The target is a bacterial protein annotated as molybdopterin-guanine dinucleotide biosynthesis protein A: MLHIKSAKYIGDFRLWVAFDDGTSGEVDLEDKLVGPVFEPLKDKAVFSRVSVDPELETVVWPNGADLAPEFLKELHNDQIQPMQKAHG

The starting binder is a nanobody, numbered sequentially rather than by an antibody scheme: QVQLVESGGGLVQPGGSLRLSCAASGRLFRKSLINWVRQPPGKGLEWVSGINGKSDFIVYADSVEGRFTIIRDNDKKMVYLQMTSLKTEDTAVYYCAKDGRRSGPYYYYFSSEGQGTQVTVSS

Modelled complex:
Amino acid sequence: MLHIKSAKYIGDFRLWVAFDDGTSGEVDLEDKLVGPVFEPLKDKAVFSRVSVDPELETVVWPNGADLAPEFLKELHNDQIQPMQKAHG
Amino acid sequence: QVQLVESGGGLVQPGGSLRLSCAASGRLFRKSLINWVRQPPGKGLEWVSGINGKSDFIVYADSVEGRFTIIRDNDKKMVYLQMTSLKTEDTAVYYCAKDGRRSGPYYYYFSSEGQGTQVTVSS
Repeated sequence: MLHIKSAKYIGDFRLWVAFDDGTSGEVDLEDKLVGPVFEPLKDKAVFSRVSVDPELETVVWPNGADLAPEFLKELHNDQIQPMQKAHG
Repeated sequence: QVQLVESGGGLVQPGGSLRLSCAASGRLFRKSLINWVRQPPGKGLEWVSGINGKSDFIVYADSVEGRFTIIRDNDKKMVYLQMTSLKTEDTAVYYCAKDGRRSGPYYYYFSSEGQGTQVTVSS
């Protein structure tokens, strides 16, 4: 079972997350803040108050919204994949 | 790990009422945002309502707002869904979920160990 060890707000709707499998990376959540639970997080003053709850072992926001560590890992992996190369 | 077990479903007429129960086991319940989701016949999961640990953040899908009320009792480790003014389109299996796992790509993250509870609204 995957857990988040730490998370840090790095601006806009991005976090730096460290997983308990020893990996870490940036995730951009801008396009993921949809629906009534997550829409309040579109306010950066709210989004930046993310923390890692030591009992839940994942990111949580002041309204109680959280995200699965597996979602964050998959999002990170999707976001670091090579983009289409430009040909000269 | 937390188990969430749904109960309280049944057959009701349009305009009727039901109260669904979600019984939790485990110590993480009081910190978890709990959701009700439903699966209408032949369709995917549809989010219904959510409530955080302190009950100070409560949200509803537009389709149920004003008719459904989500209630949380941390001492009894229960979440309830009080449904009124039921419509045939509310027919579904209802689940409660403590944390969102992706079954779809981007919107709602649900994980449920329960079997759900069937609500059938039919004349």

The site is made mostly of target loops, around V34 to V37, E55 to L56 and P62 to A68, with helical residues such as F38 and F71 alongside. It mixes hydrophobic side chains with acidic ones, including D53, E55 and D66. Every structure and binding effect here comes from computation, not from measurement.

Each trial makes a replacement in the incumbent, the best design so far. We begin with P105D, at a binder proline that grazes target F71. Following P105D, the binder is predicted to hold about as tightly as the incumbent, which stays. The aspartate finds no lasting partner, suggesting that the proline contributes little in this design.

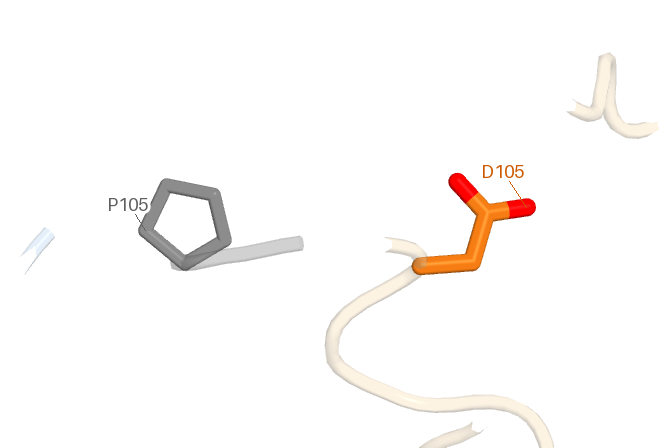
P105D, with the old side chain gray and the new one orange; target residues, blue in close-ups, are too distant to appear. In every panel, a dashed line is a polar contact in that particular model; a bond that most other predictions lack is treated as absent in the text.

F57V shrinks a binder ring that rests against target V37, P40 and N63. As I read the prediction, this is a large loss for binding. The variant has no reliable placement on the target, perhaps because valine cannot span the surface the ring covers.

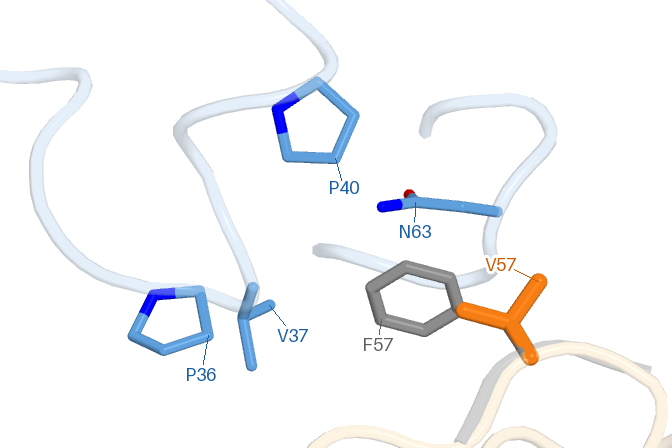
F57V laid onto the earlier pose, with target P36, V37, P40 and N63.

F57W enlarges that same ring beside target V37, P40 and N63. If it is made, binding is expected to be better, and this design becomes the incumbent. Tryptophan meets V37 and N63 but no longer P40, so the benefit may come from a broader ring fitting the remaining partners more fully.

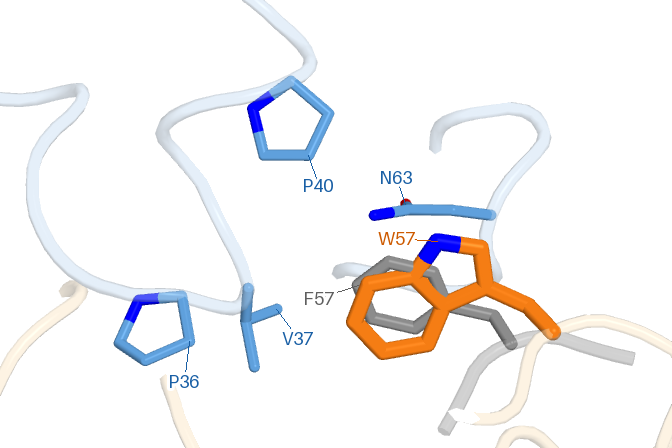
F57W beside target P36, V37, P40 and N63.

Binder L33 lies against target V37 and G64, and L33M gives it a longer, unbranched side chain. The sequence containing L33M is modelled to bind more loosely. Methionine keeps both partners and adds target N63, but its flexibility and shape may suit this spot less well than compact leucine.

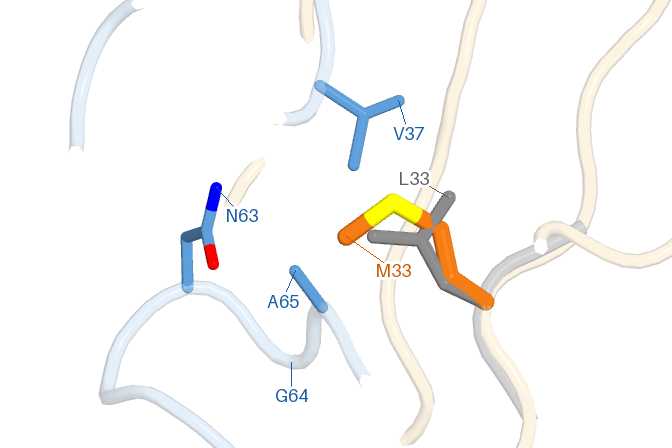
L33M with target V37, N63, G64 and A65.

N52S shortens a binder asparagine that leans on target N63 and hydrogen-bonds to its backbone. Predicted affinity for N52S: severely compromised. Serine only brushes N63, and is probably too short to make the bond.

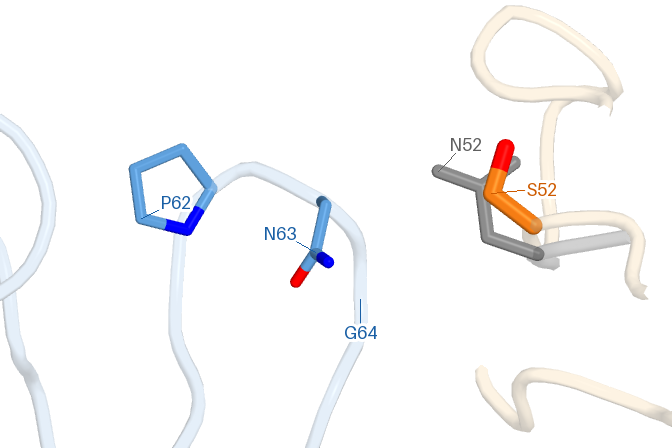
N52S next to target P62, N63 and G64.

Binder K98 forms a salt bridge with target D66, and K98T removes its charge. Following this replacement, the binder is expected to hold less tightly. Threonine makes no stable contact with the target, so the missing bridge is the likely cost.

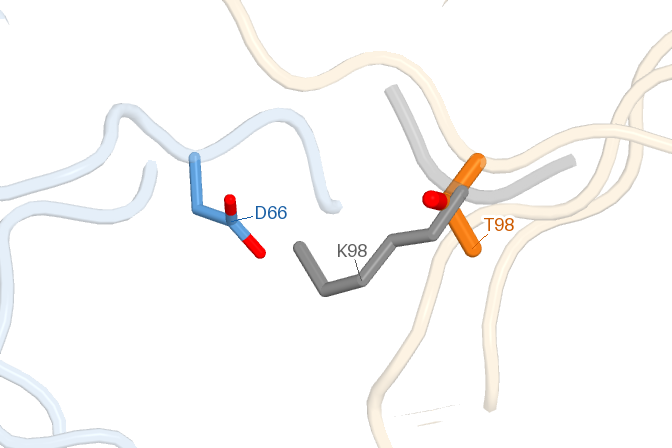
K98T and target D66.

N35P puts proline at a binder position in faint contact with target V37. I read the computed result as a loss for binding. Proline sits clear of the target, though binder W57 picks up target P36. Since proline has no backbone NH to donate, it may disturb the nanobody strand that supports the interface.

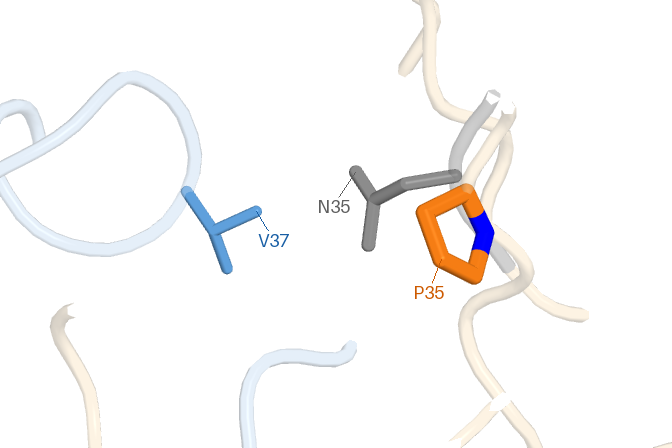
N35P near target V37.

L33Q places a polar amide where binder leucine meets target V37 and G64. With this change, binding is predicted to be far poorer. No dependable bound arrangement emerges. Taken with the methionine trial, this suggests that both leucine's oily character and its shape matter.

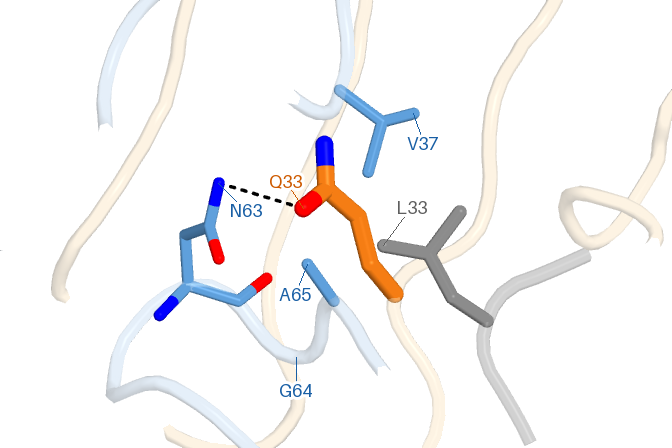
L33Q with target V37, N63, G64 and A65.

Binder D99 sits against target V37 and F38, and D99M trades its charge for a hydrophobic chain. The sequence carrying D99M is computed to bind more weakly. Methionine touches the same residues, so the contacts leave this result unexplained.

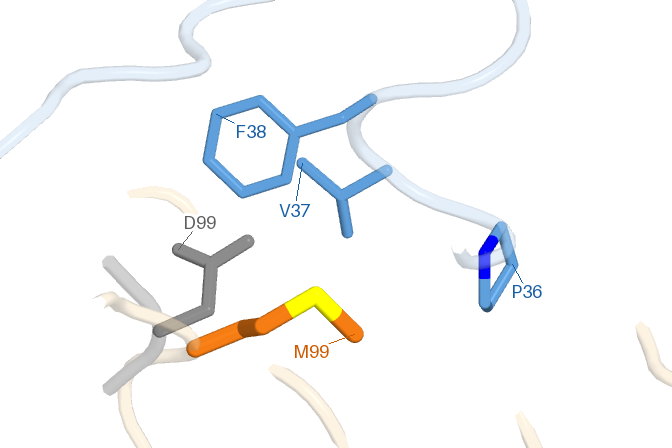
D99M beside target P36, V37 and F38.

S103F adds an aromatic ring at a binder serine with no regular target partner. Modelled affinity for S103F: compromised. Phenylalanine finds no partner either. The contacts offer no reason, although its bulk might alter the shape of the binder loop.

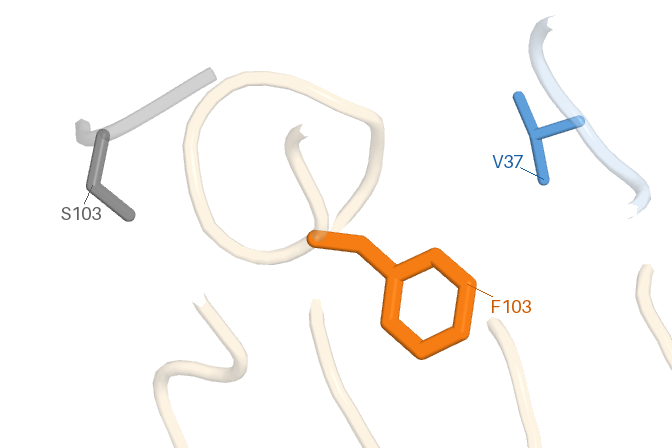
S103F near target V37, with the old binder laid onto the new pose.

R30Q neutralizes a binder arginine that forms a salt bridge with target E55. Following R30Q, predicted binding is about as tight as before, and the incumbent stays. Glutamine does not engage the target. The bridge may be dispensable because binder K31 also pairs with E55.

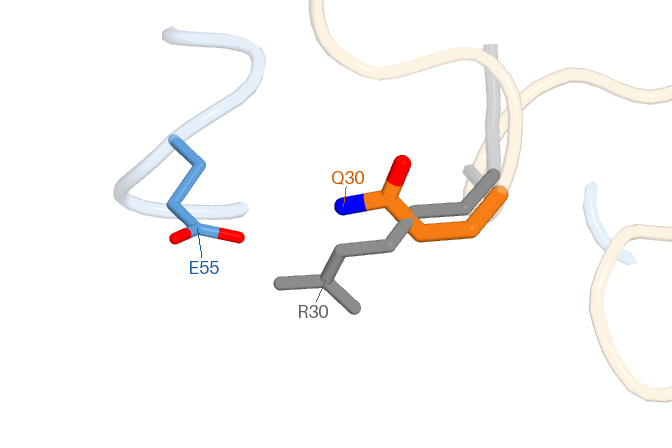
R30Q and target E55.

L28F puts a ring in place of the binder leucine nestled against target E55 and L56. To my eye, the prediction marks a loss for binding. Phenylalanine keeps those neighbors, but the binder shifts, and its D99 comes close to target D66. Accommodating the ring may therefore bring repulsion between the negative charges.

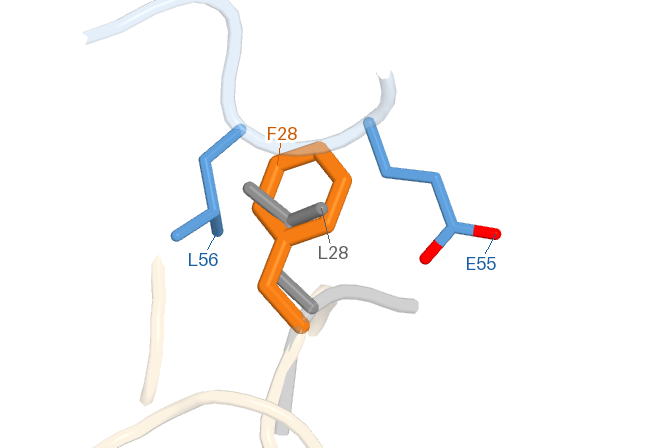
L28F against target E55 and L56.

N52D turns the binder amide that hydrogen-bonds to the backbone of target N63 into a carboxylate. If it is made, binding is expected to be much poorer. The variant cannot be placed with any certainty. Aspartate has asparagine's size but lacks its side-chain hydrogen-bond donor, while serine lacks its reach, so the position probably needs both.

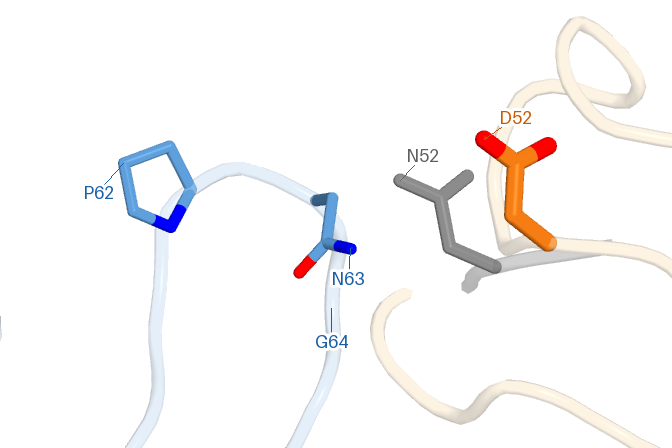
N52D next to target P62, N63 and G64.

R101G removes a binder side chain that only skims target L67 and A68. The sequence containing R101G is predicted to bind far more tightly, and becomes the incumbent with F57W retained. Glycine lightly touches target A68 and F71, but the larger changes lie elsewhere. Binder R102 now meets target E70 and binder Y106 settles against target G35 and P36, while binder K31 loses its close packing with target E55. Less bulk and a freer backbone plausibly let the whole loop seat better.

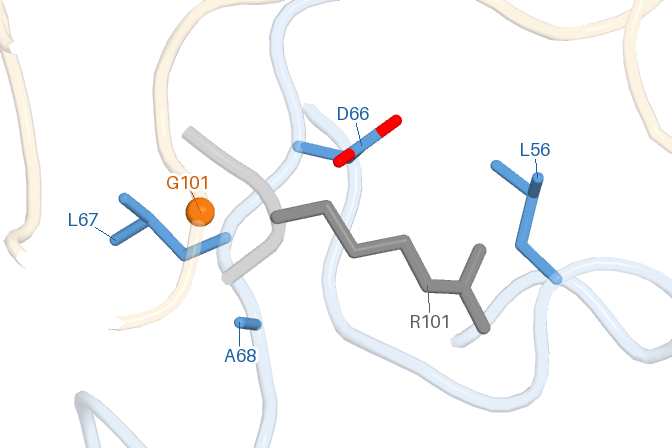
R101G among target L56, D66, L67 and A68.

In this incumbent, binder S103 brushes target F71, and S103G strips away its side chain. Computed affinity for S103G: essentially unaltered, so serine stays. The faint F71 contact persists, and binder K31 again lies against target E55. This position seems to gain little from a side chain, even though a bulky one can hurt.

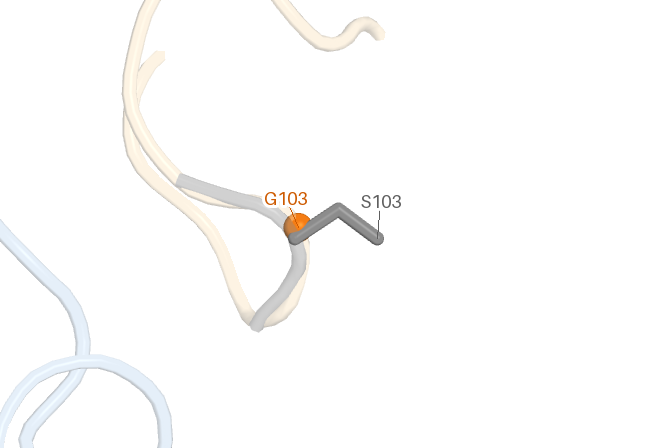
S103G, with no target residue near enough to be drawn.

G100S adds a side chain to a binder glycine whose backbone hydrogen-bonds to that of target A68. Following G100S, the binder is modelled to hold less tightly. The bond is gone and only a glancing contact with A68 remains, possibly because the close approach requires glycine's small size or backbone freedom.

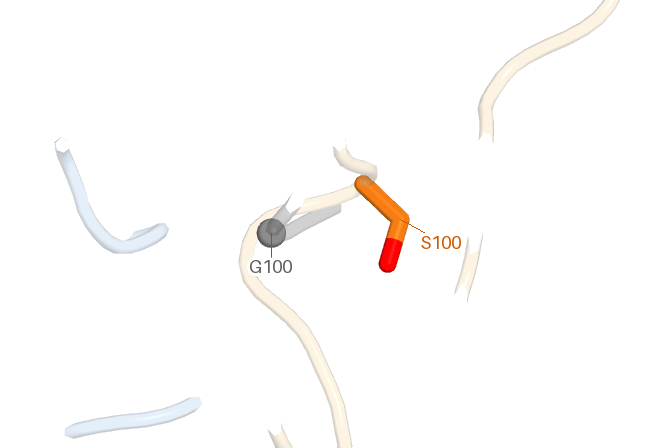
G100S, with the old binder laid onto the new pose and no target residue in drawing range.

K98Y puts an aromatic side chain in place of the binder lysine paired with target D66. The way I see it, this is a predicted loss for binding. Tyrosine holds no lasting target contact, although binder K31 regains its packing with target E55. Small threonine and large tyrosine both fall short, which points to the positive charge as the useful feature.

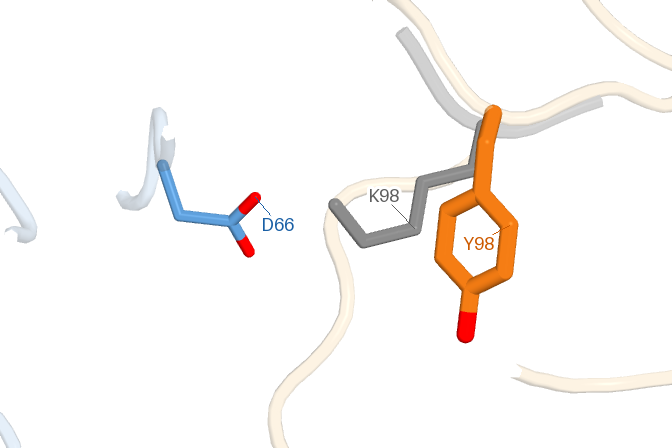
K98Y and target D66.

The best design overall carries F57W and R101G, has a confidently modelled interface, and is predicted to bind far better than the start: QVQLVESGGGLVQPGGSLRLSCAASGRLFRKSLINWVRQPPGKGLEWVSGINGKSDWIVYADSVEGRFTIIRDNDKKMVYLQMTSLKTEDTAVYYCAKDGGRSGPYYYYFSSEGQGTQVTVSS

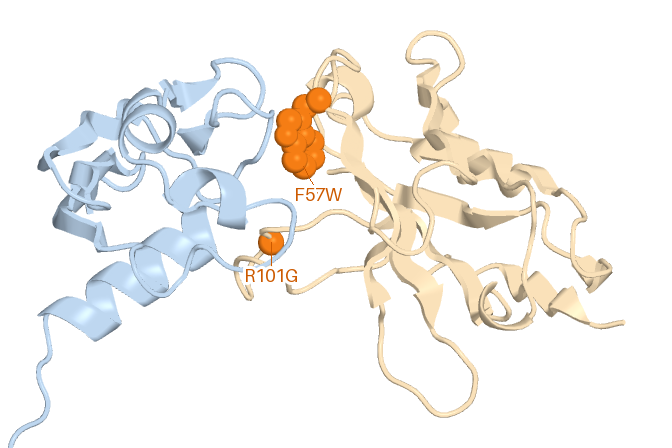
The whole final complex, with the target pale blue, the binder pale orange and the replacements F57W and R101G marked by orange spheres.

What does this target want from a binder? Around target V37, N63 and G64, the predictions favor a broad aromatic at binder position 57, with tryptophan the best tried, along with leucine at 33 and asparagine at 52 to bond with the target backbone. Along target D66 to A68, they favor a positive binder K98 for the salt bridge, glycine at 100 for the backbone hydrogen bond, and glycine at 101, which appears to help the rest of the loop make contact.

In the final model, binder R102 forms a salt bridge with target E74, and binder W47 and Y106 both meet target P36, though no trial tests those residues. Binder P105 lies against target K32, F38, L67 and F71, so its early tolerance of aspartate may no longer hold. Near target E55, binder L28 and K31 supply packing and charge, while R30 looks optional.

The predictions argue most strongly against a small side chain at binder position 57, a polar one at 33, and a shorter or acidic one at 52. They also disfavor a neutral residue at 98, proline at 35, methionine at 33 or 99, and added bulk at 28, 100 or 103.